Side-chain replacements in an antibody Fv modelled against a bacterial toxin-antitoxin protein

The target, a toxin-antitoxin system protein from candidate-phyla bacteria, had the sequence: MNKDFDNWNEDKKRLHDRVSIPFSNTREVWWCSLGINIGVEIDGKNENYERPVLILKVFNKEMLWVVPLTSKPKSNKFYFKILYGEGNESYVILSQSRILSAKRLIRKIDRLPEETFKKIIIKFKNQL

The starting antibody Fv had the sequence: VH: DVQLQESGPSLVKPSQTLSLTCSVTGDSIRYYHRSWIRKFPGNRLEYMGFVSYEGDADYNPSLKSRISITRDTSKNQYYLDLNSVTTEDTATYYCANGLFIYWGQGTLVTVSA VL: DIVLTQSPATLSVTPGNSVSLSCRASQSVDEEFHWYQQKSHESPRLLIKYISERYSGIPSRFSGSGSGTDFTLSINSVETEDFGMYFCQQHDDTTNTFGGGTKLEIK

Modelled complex:
Amino acid sequence: MNKDFDNWNEDKKRLHDRVSIPFSNTREVWWCSLGINIGVEIDGKNENYERPVLILKVFNKEMLWVVPLTSKPKSNKFYFKILYGEGNESYVILSQSRILSAKRLIRKIDRLPEETFKKIIIKFKNQL
Amino acid sequence: DVQLQESGPSLVKPSQTLSLTCSVTGDSIRYYHRSWIRKFPGNRLEYMGFVSYEGDADYNPSLKSRISITRDTSKNQYYLDLNSVTTEDTATYYCANGLFIYWGQGTLVTVSA
Amino acid sequence: DIVLTQSPATLSVTPGNSVSLSCRASQSVDEEFHWYQQKSHESPRLLIKYISERYSGIPSRFSGSGSGTDFTLSINSVETEDFGMYFCQQHDDTTNTFGGGTKLEIK
């Protein structure tokens, strides 16, 4: 199966040199240049190699702990269903958390309610 | 302002394929689920399906064998194809977003011989 | 398949009075339950999302309640602009269905 590693590598260089970094907060859902990754690791799509992510924690301003989202329905312990952005039904992929630079952020879509986020955090912690 | 506009034929013959286009302005379709809903004579609404922000489709099981919903993000359009139509498919067809906050104006499609 | 049964099919009311519209599900439905209004010659619009959350710009005279299989849309002090069709809708992992509608008309 072919993945577009080379074009993503060119985008990665551009993202690295990016100067303007958006401000972000915990519980926010952002479209993010997730890129092209290895094997079963989830990829971004379209020309920006993009995918929505949920921000679990903001570390040093620019260091984000995130979980990616997928629109494909799943009903097991590694997934949590959410609704965001006025009608996007999606599933948080708890098993694919990663640390990303805020330079990857493209567009903020929503911020989850505290009640929903607390449920996600509980389920995320239970992965350990 | 996000606006959705349906286009396509208003009359289709039985056994043919009904094809409609939803043109979206005011935002990119790539970020949101995009749905089709129809309203039959007598005011019954039926959810038909959607194409996801990842390009995958999910369909009402009652239509599964004859429906296709696709998109073209470069044109900011998405599409409905309903195969093998009968007079029972006569309805007003709406395009909408995922929670059906934004609806198109609707287009009446009549299926008759 | 989850069937949503709305009652009554038609509800006649004098402006200023309050009404309640019923929607009953054939199976238990969780929080993904919504209400829509469609006035004559207009497209539907979202009124209430997630059982009880009014959508932005919806007047406070509209409210939603219920759980499980029984849901209610309440309109306090109906105004002339409120006449039209009202639909309930549920969405779960496998189904997405609308109720048959209630027509709210002037008495």
């Amino acid at each position: 199966m072919n993945k577009d590693f080379d074009n993503w590598n060119e985008d990665k260089k551009r993202l690295h040199d990016r100067v303007s970094i958006p401000f972000s907060n915990t519980r926010e859902v952002w479209w993010c240049s997730l890129g092209i990754n290895i094997g079963v690791e989830i990829d971004g799509k379209n020309e920006n190699y993009e995918r929505p992510v949920l921000i679990l924690k903001v570390f040093n301003k620019e260091m984000l702990w995130v979980v990616p989202l997928t629109s494909k329905p799943k009903s097991n312990k590694f997934y949590f269903k959410i609704l965001y952005g006025e009608g996007n039904e999606s599933y948080v992929i708890l098993s694919q958390s990663r640390i990303l630079s805020a330079k990857r952020l493209i567009r903020k879509i929503d911020r989850l309610p505290e009640e929903t986020f607390k449920k996600i955090i509980i389920k995320f912690k239970n992965q350990l | 302002d996000v606006q959705l506009q349906e286009s396509g034929p208003s009359l289709v013959k039985p056994s043919q394929t009904l094809s409609l286009t939803c043109s979206v302005t005011g935002d990119s379709i790539r970020y949101y689920h995009r749905s089709w809903i129809r309203k039959f004579p007598g005011n019954r609404l039926e959810y038909m399906g959607f194409v996801s922000y990842e390009g995958d489709a999910d369909y009402n099981p009652s239509l599964k064998s004859r429906i296709s919903i696709t998109r073209d993000t470069s044109k900011n359009q998405y599409y409905l194809d309903l195969n093998s139509v009968t007079t029972e498919d006569t309805a007003t067809y709406y395009c909408a977003n995922g929670l059906f906050i934004y609806w198109g104006q609707g287009t009446l499609v009549t299926v008759s011989a | 398949d989850i069937v949503l049964t709305q009652s009554p099919a038609t509800l006649s009311v004098t402006p200023g009075n309050s009404v309640s519209l019923s929607c009953r599900a054939s199976q238990s439905v969780d929080e993904e339950f919504h209400w829509y209004q469609q006035k004559s010659h207009e497209s539907p619009r979202l009124l209430i999302k997630y059982i009880s959350e009014r959508y932005s710009g919806i007047p406070s005279r509209f409210s939603g309640s219920g759980s499980g299989t029984d849901f209610t849309l309440s309109i306090n002090s109906v105004e002339t602009e409120d006449f039209g069709m009202y639909f309930c809708q549920q969405h779960d992992d496998t189904t997405n269905t609308f109720g048959g509608g209630t027509k709210l008309e002037i008495k």

The site centred on the target's strands and loop from Lys81 to Ser90, flanked by Trp31, Pro52, Thr70, Ser71, Arg107 and Ile109. Binder residues are marked HC (heavy chain) or LC (light chain), and unmarked residues belong to the target. Numbering is sequential along each chain. All complexes were modelled, and all binding outcomes were predicted from them rather than measured. Each round modified the incumbent, the best design so far, and was compared with it.

In round 1, HC Y32R+Y53R+G98F with LC D93E sent computed binding far down. HC Tyr32, in CDR-H1, had hydrogen-bonded to Arg107 and rested on Ile109, while HC Tyr53, in CDR-H2, had packed against Trp31 and Pro52 and hydrogen-bonded to Ser90. HC Gly98 had grazed Gly87, and LC Asp93 had paired with Lys81. The variant could not be placed reliably, leaving the cause uncertain, although flexible, charged arginines were plausibly poor substitutes for packed rings.

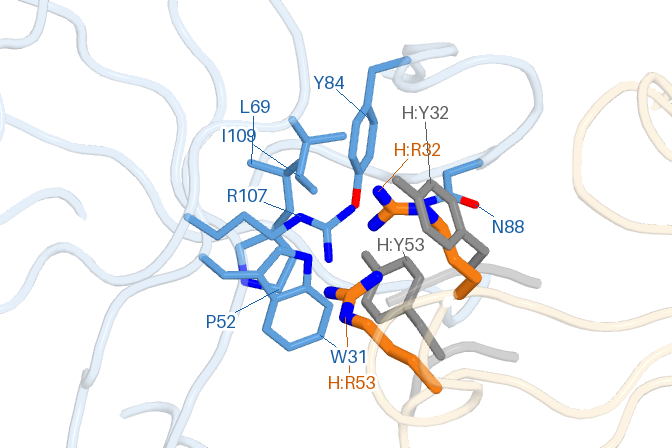
HC Y53R+Y32R laid onto the earlier pose near Trp31, Pro52 and Arg107, with old side chains gray, new ones orange and target residues blue. Throughout, dashed lines are the polar contacts of just the one model drawn; the text counts only contacts that most of the models share.

Round 2 introduced HC H33N with LC E32W, and computed binding went up. In CDR-H1, HC Asn33 kept the histidine's hydrogen bonds to Asn88 and the Glu89 backbone, though not its packing. In CDR-L1, LC Glu32 had formed a salt bridge with Lys81 but lay close to the like-charged Glu89; tryptophan instead packed against Lys81, Ile82 and Leu83. HC Tyr53 also gained hydrogen bonds to the Thr70 and Ser71 backbone. Relieved repulsion and added nonpolar contact may have helped, but neither replacement was tested alone. This variant became the incumbent.

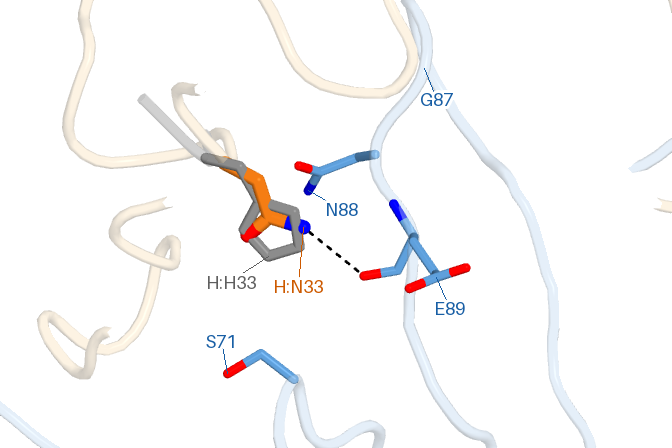
HC H33N beside Asn88 and Glu89.

With HC Y31I+N33F+G98D+L99F, round 3 was far less likely to bind, by the model. HC Tyr31 had lain against Trp31, Arg107 and Ile109, and the other positions had faced the Leu83 to Glu89 stretch, where HC Leu99 made a backbone hydrogen bond with Gly87. No dependable pose emerged. Phenylalanines may have crowded this stretch, and aspartate may have been repelled by Glu86.

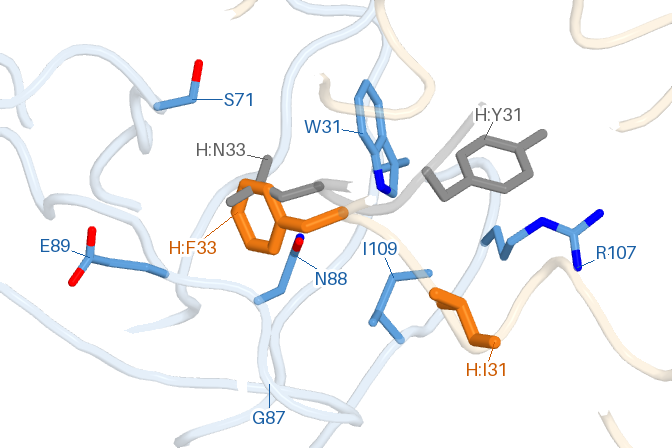
HC N33F+Y31I laid onto the earlier pose near Trp31, Asn88 and Glu89.

HC Y31F+Y53N lowered computed binding in round 4. HC Phe31 preserved most of the tyrosine's contacts but lost Ile109. HC Asn53 still touched Trp31 and found a hydrogen bond to Tyr84, yet surrendered Pro52, Thr70, Ser71 and Ser90. The short amide apparently could not span the surface the ring had covered.

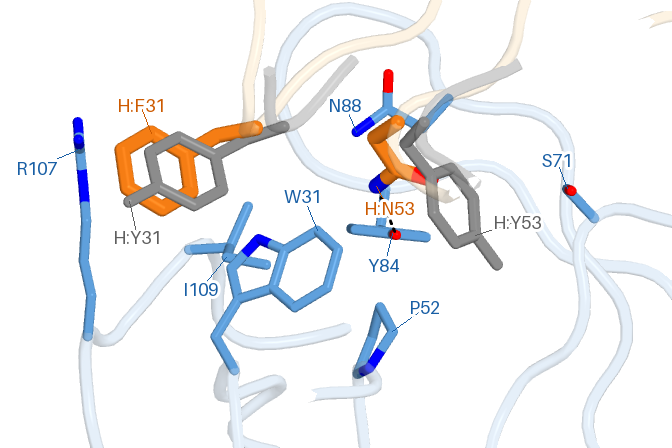
HC Y53N+Y31F near Trp31, Pro52 and Tyr84.

Round 5 combined HC Y53K+I101E+Y102I with LC Y50A, and computed binding fell steeply. HC Lys53 remained well engaged, packing on Trp31 and Pro52 and hydrogen-bonding to Ser71, Tyr84 and Ser90. However, HC positions 101 and 102, in CDR-H3, stopped packing against Glu86, and LC Ala50, in CDR-L2, no longer reached Leu83. These losses, and a new acid near Glu86, could have mattered as much as the lysine.

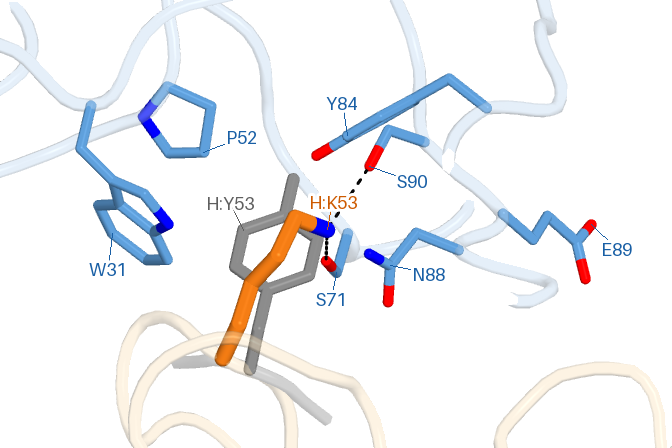
HC Y53K among Trp31, Pro52, Tyr84 and Ser90.

HC Y32R+Y53R, retried in round 6 without their earlier companions, again drove computed binding far down and gave no reliable pose. In this incumbent, HC Tyr32 packed against Asn88 and Ile109, and HC Tyr53 lay between Trp31 and Ser71. The arginine pair was therefore sufficient for a large predicted loss, though the share of each remained unknown.

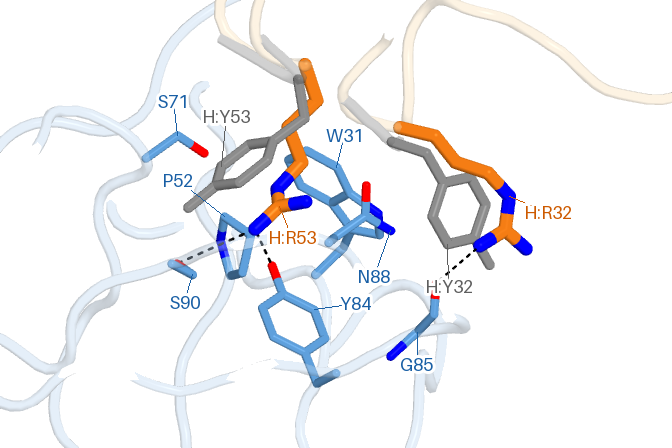
HC Y53R+Y32R near Trp31, Ser71 and Asn88.

In round 7, LC Y55F+H91V+D92Y+T94S made binding much less likely, by the model. In CDR-L3, LC Val91 kept the main-chain bond to Lys81 but could not reproduce the histidine's hydrogen bond to Glu89, and LC Tyr92 lost the aspartate's main-chain bond to Lys81. Faint contacts from LC positions 55 and 94 to Glu86 and Pro73 also disappeared. Depriving the Glu89 carboxylate of a donor was one plausible cost.

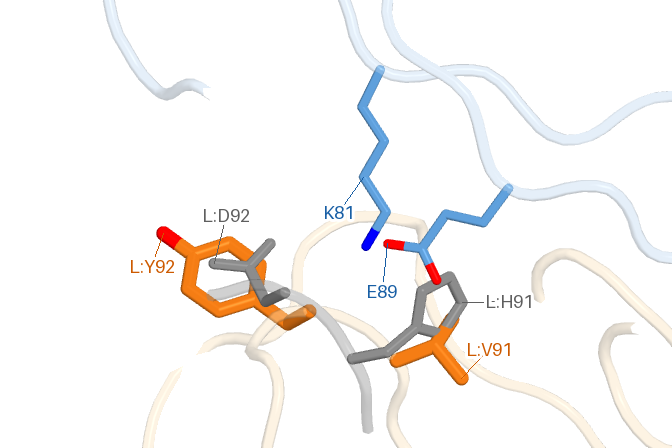
LC H91V+D92Y beside Lys81 and Glu89.

Computed binding also dropped sharply in round 8, with HC Y31N+Y53E+Y102G and LC H91F. The replacements removed the rings resting on Trp31, the HC Tyr102 packing against Glu86 and the LC His91 side-chain bond to Glu89. Without a trustworthy model of the complex, these losses could not be weighed separately.

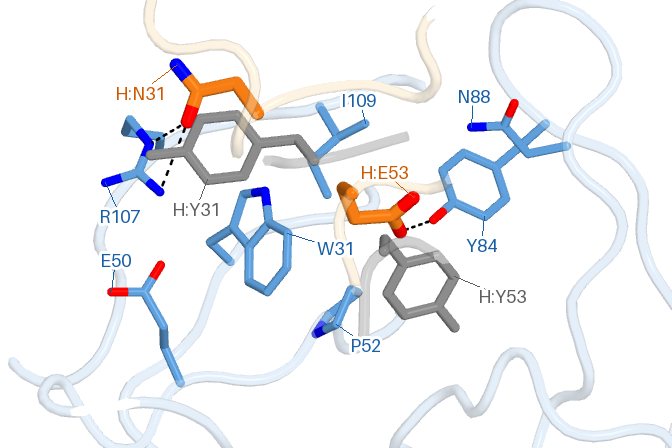
HC Y53E+Y31N near Trp31, Glu50 and Arg107.

Round 9, HC Y31R+Y53F+Y102S with LC Y55Q, reduced computed binding. HC Arg31 still packed against Trp31 and Arg107, but brought positive charge beside the latter and lost the backbone bond to Asn88. HC Phe53 kept much of the ring packing without the hydrogen bonds. HC Ser102 only brushed Glu86, and LC Gln55 had no stable partner. Repulsion and lost polar contacts probably both contributed.

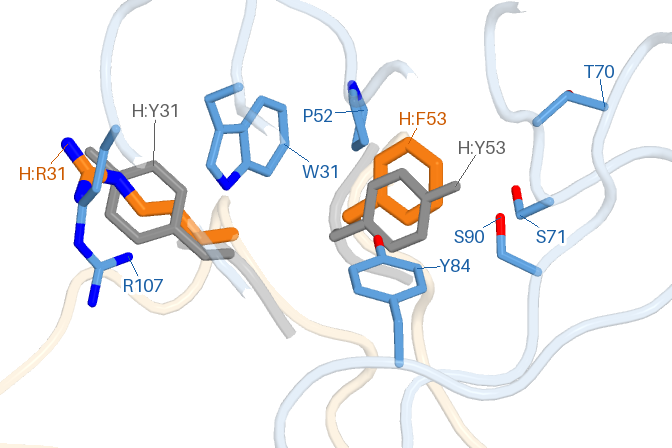
HC Y53F+Y31R near Trp31, Ser71 and Arg107.

HC Y53F returned with LC Y55V in round 10, and computed binding again went down. The phenyl ring packed against Trp31, Pro52, Thr70 and Ser71 but, lacking a hydroxyl, made no hydrogen bonds to Ser90 or the Thr70 and Ser71 backbone. Because LC Tyr55 had only grazed Glu86, the missing HC hydroxyl was the likelier explanation, though it was not isolated.

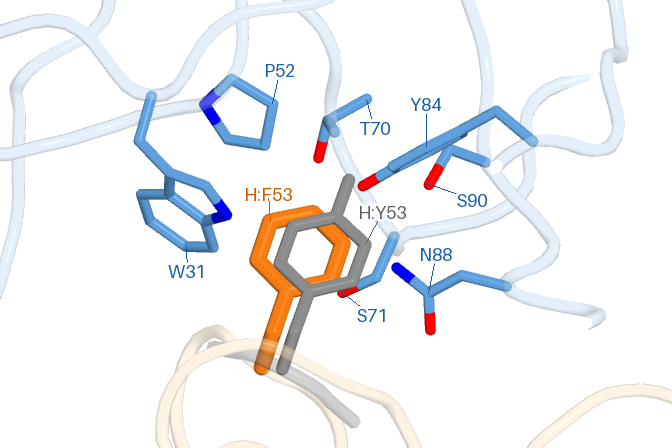
HC Y53F among Trp31, Thr70, Ser71 and Ser90.

Round 11 paired HC N33H with LC D92Y and was far less likely to bind, by the model. The restored HC histidine kept the asparagine's hydrogen bonds and regained packing on Asn88 and Glu89. LC Tyr92 lost the main-chain bond to Lys81, while HC Tyr53 and HC Glu54 lost their bonds to Thr70. The bulkier histidine may have displaced CDR-H2 slightly, but the contacts did not fully explain so large a fall.

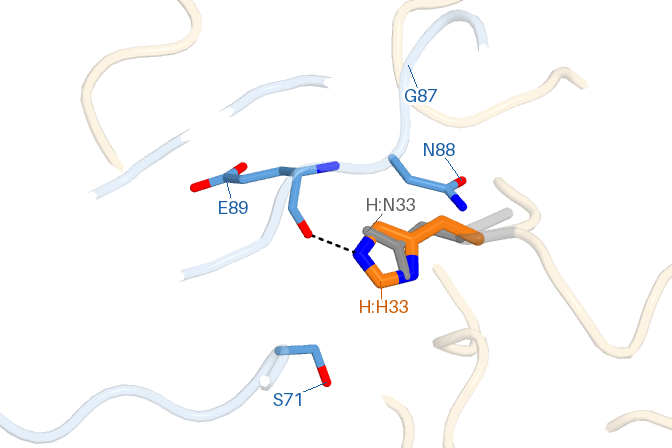
HC N33H beside Asn88 and Glu89.

HC F100G with LC D92Y left computed binding essentially unchanged in round 12, and the incumbent was retained. HC position 100 made no lasting target contact with either residue. This time LC Tyr92 kept the main-chain bond to Lys81, and LC Tyr55 gained a hydrogen bond to Glu86. LC D92Y could thus be tolerated, which cast suspicion on its companions in rounds 7 and 11, unless the glycine compensated here.

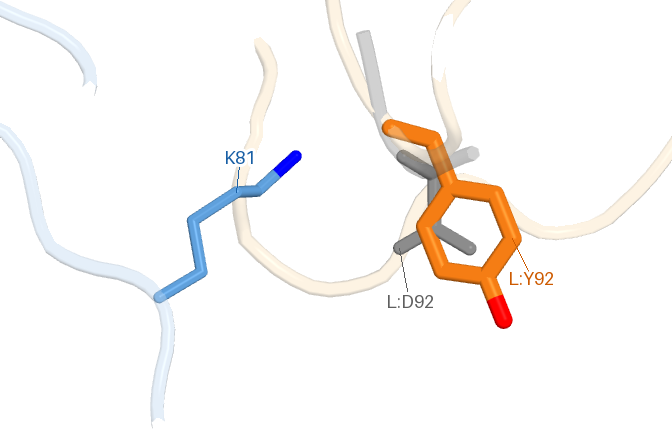
LC D92Y beside Lys81.

In round 13, HC R30Y+G98Q+L99E with LC Y50D produced a large fall in computed binding. HC Tyr30 packed against Trp31 and hydrogen-bonded to Glu50, but forfeited the arginine's salt bridges to Glu47 and Glu50. HC Gln98 gained contact with Gly87 and Glu89, whereas HC Glu99 lost the backbone bond to Gly87 and LC Asp50 lost Leu83. Removing a positive charge and adding acids probably suited this glutamate-rich surface poorly.

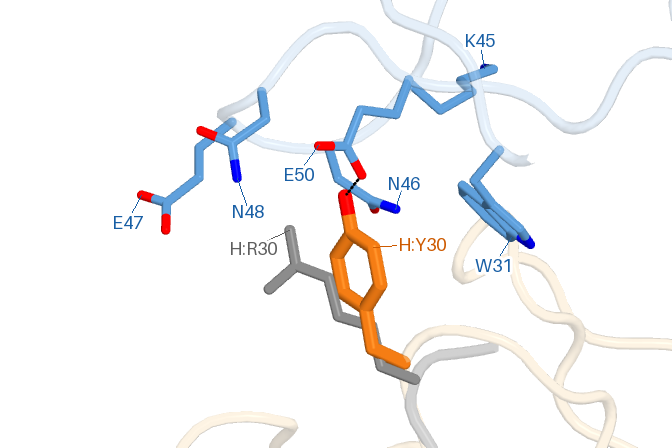
HC R30Y near Trp31, Glu47 and Glu50.

Round 14 tested HC Y32S+I101Q; computed binding went far down, and no convincing pose was found. HC Tyr32 had packed against Asn88 and Ile109, and HC Ile101 against Glu86. Serine and glutamine offered less nonpolar surface, which may have left that loop unsupported.

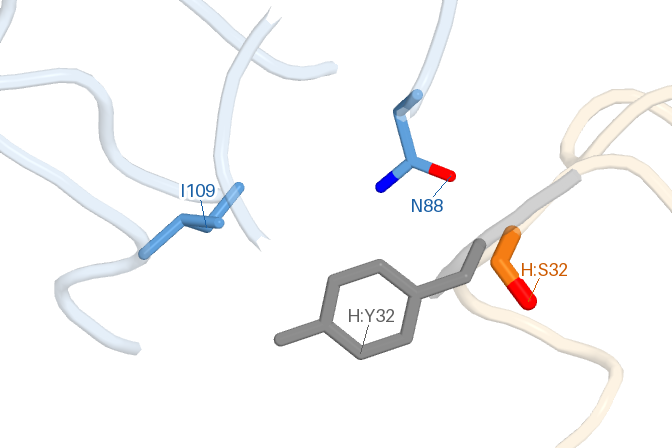
HC Y32S near Asn88 and Ile109.

Round 15 brought HC I101Y together with LC Y50L+T94S+N96Y, and the variant was more likely to bind, by the model. HC Tyr101 extended the isoleucine's packing from Glu86 to Gly87. In CDR-L3, LC Asn96 had lacked a stable partner, whereas tyrosine packed against Glu89 and hydrogen-bonded to it. LC Leu50 maintained contact with Leu83, and LC Ser94 lost a marginal contact with Pro73. HC Tyr32 traded Ile109 for Glu86, to which HC Tyr102 gained a hydrogen bond. Fuller enclosure of these glutamates was a reasonable explanation, without credit to any single replacement. The whole set passed into the new incumbent.

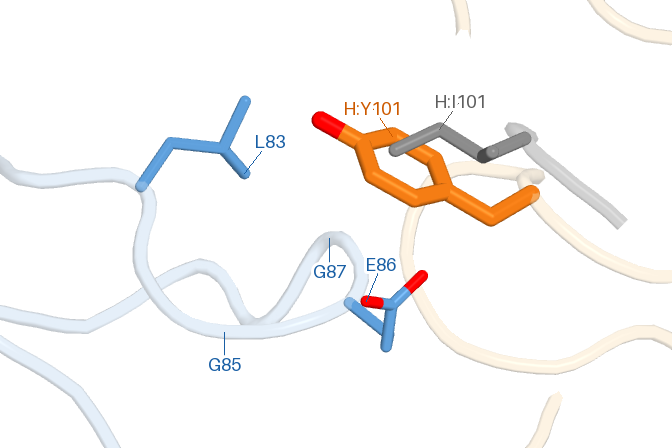
HC I101Y beside Glu86 and Gly87.

Computed binding declined with HC Y32D and LC Y96F in round 16. HC Asp32 hydrogen-bonded to Asn88 but gave up the ring's packing on Gly85, Glu86 and Asn88. LC Phe96 lost the hydrogen bond to Glu89 and scarcely touched it. The result was consistent with a need for ring bulk at the first position, a hydroxyl at the second, or both.

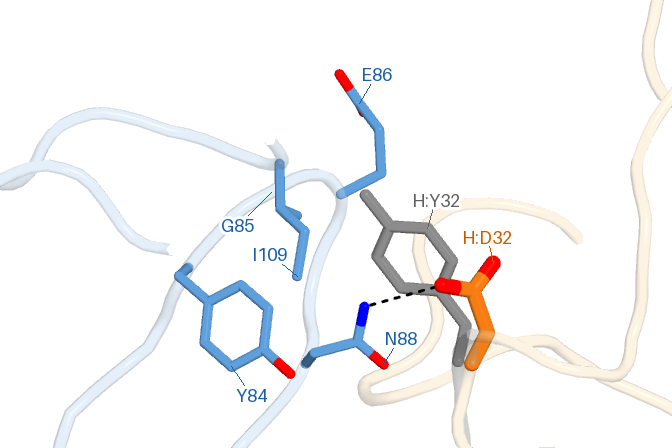
HC Y32D near Gly85, Glu86 and Asn88.

Round 17, HC Y101L with LC L50Y+Y55H+Y96N, was less likely to bind, by the model. HC Leu101 still packed against Glu86 and Gly87, and LC Tyr50 against Leu83. LC His55 and LC Asn96, however, lost the tyrosine hydrogen bonds to Glu86 and Glu89, respectively. The shorter side chains presumably could not reach those carboxylates.

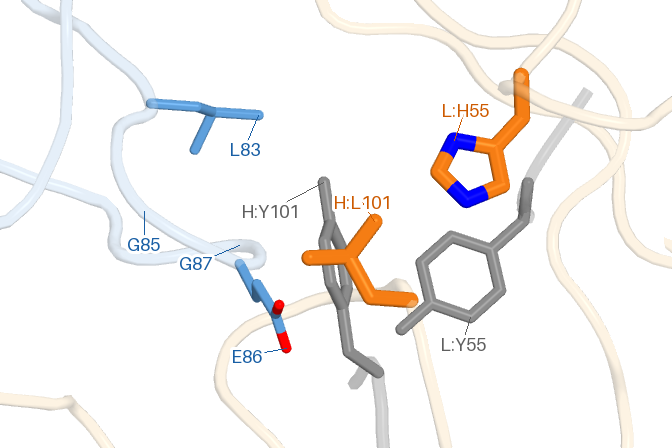
HC Y101L and LC Y55H near Glu86 and Gly87.

The best design was that of round 15, carrying HC H33N+I101Y and LC E32W+Y50L+T94S+N96Y. It had a confidently modelled interface and was predicted to be far more likely to bind than the start.

Its sequence was: VH: DVQLQESGPSLVKPSQTLSLTCSVTGDSIRYYNRSWIRKFPGNRLEYMGFVSYEGDADYNPSLKSRISITRDTSKNQYYLDLNSVTTEDTATYYCANGLFYYWGQGTLVTVSA VL: DIVLTQSPATLSVTPGNSVSLSCRASQSVDEWFHWYQQKSHESPRLLIKLISERYSGIPSRFSGSGSGTDFTLSINSVETEDFGMYFCQQHDDSTYTFGGGTKLEIK

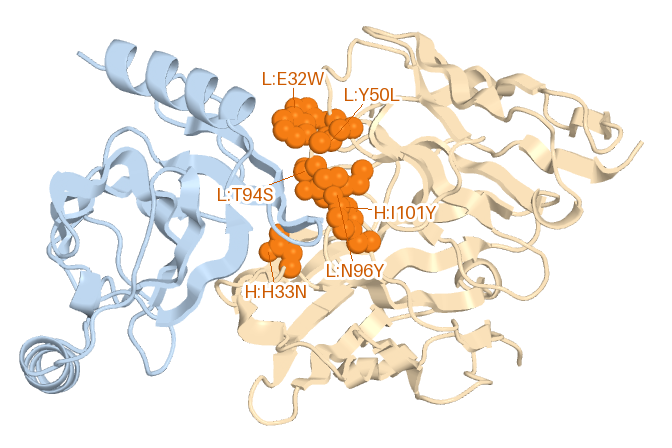
The final complex, with the target pale blue, the binder pale orange and side chains differing from the start as orange spheres.

Taken together, the predictions favored tyrosines that could both pack and hydrogen-bond, although no replacement was tested singly. HC Tyr53 joined the Trp31 and Pro52 surface to Thr70, Ser71 and Ser90, and every variant lacking it fared worse. HC Tyr31 covered Trp31 and Arg107, while HC Tyr32 and HC Tyr101 packed along the Gly85 to Asn88 stretch. Neutral donors suited the glutamates: HC Tyr102 and LC Tyr55 at Glu86, and LC His91 and LC Tyr96 at Glu89. A compact asparagine was favored at HC position 33, and nonpolar bulk at LC positions 32 and 50 against Lys81 to Leu83. At the rim, HC Arg30 paired with Glu47 and Glu50, HC Glu54 with Arg51, and HC Asp56 with Lys72. The predictions argued against acids near Glu86 and Glu89, positive charge beside Arg107, and small or charged substitutes for the CDR-H1 and CDR-H2 tyrosines.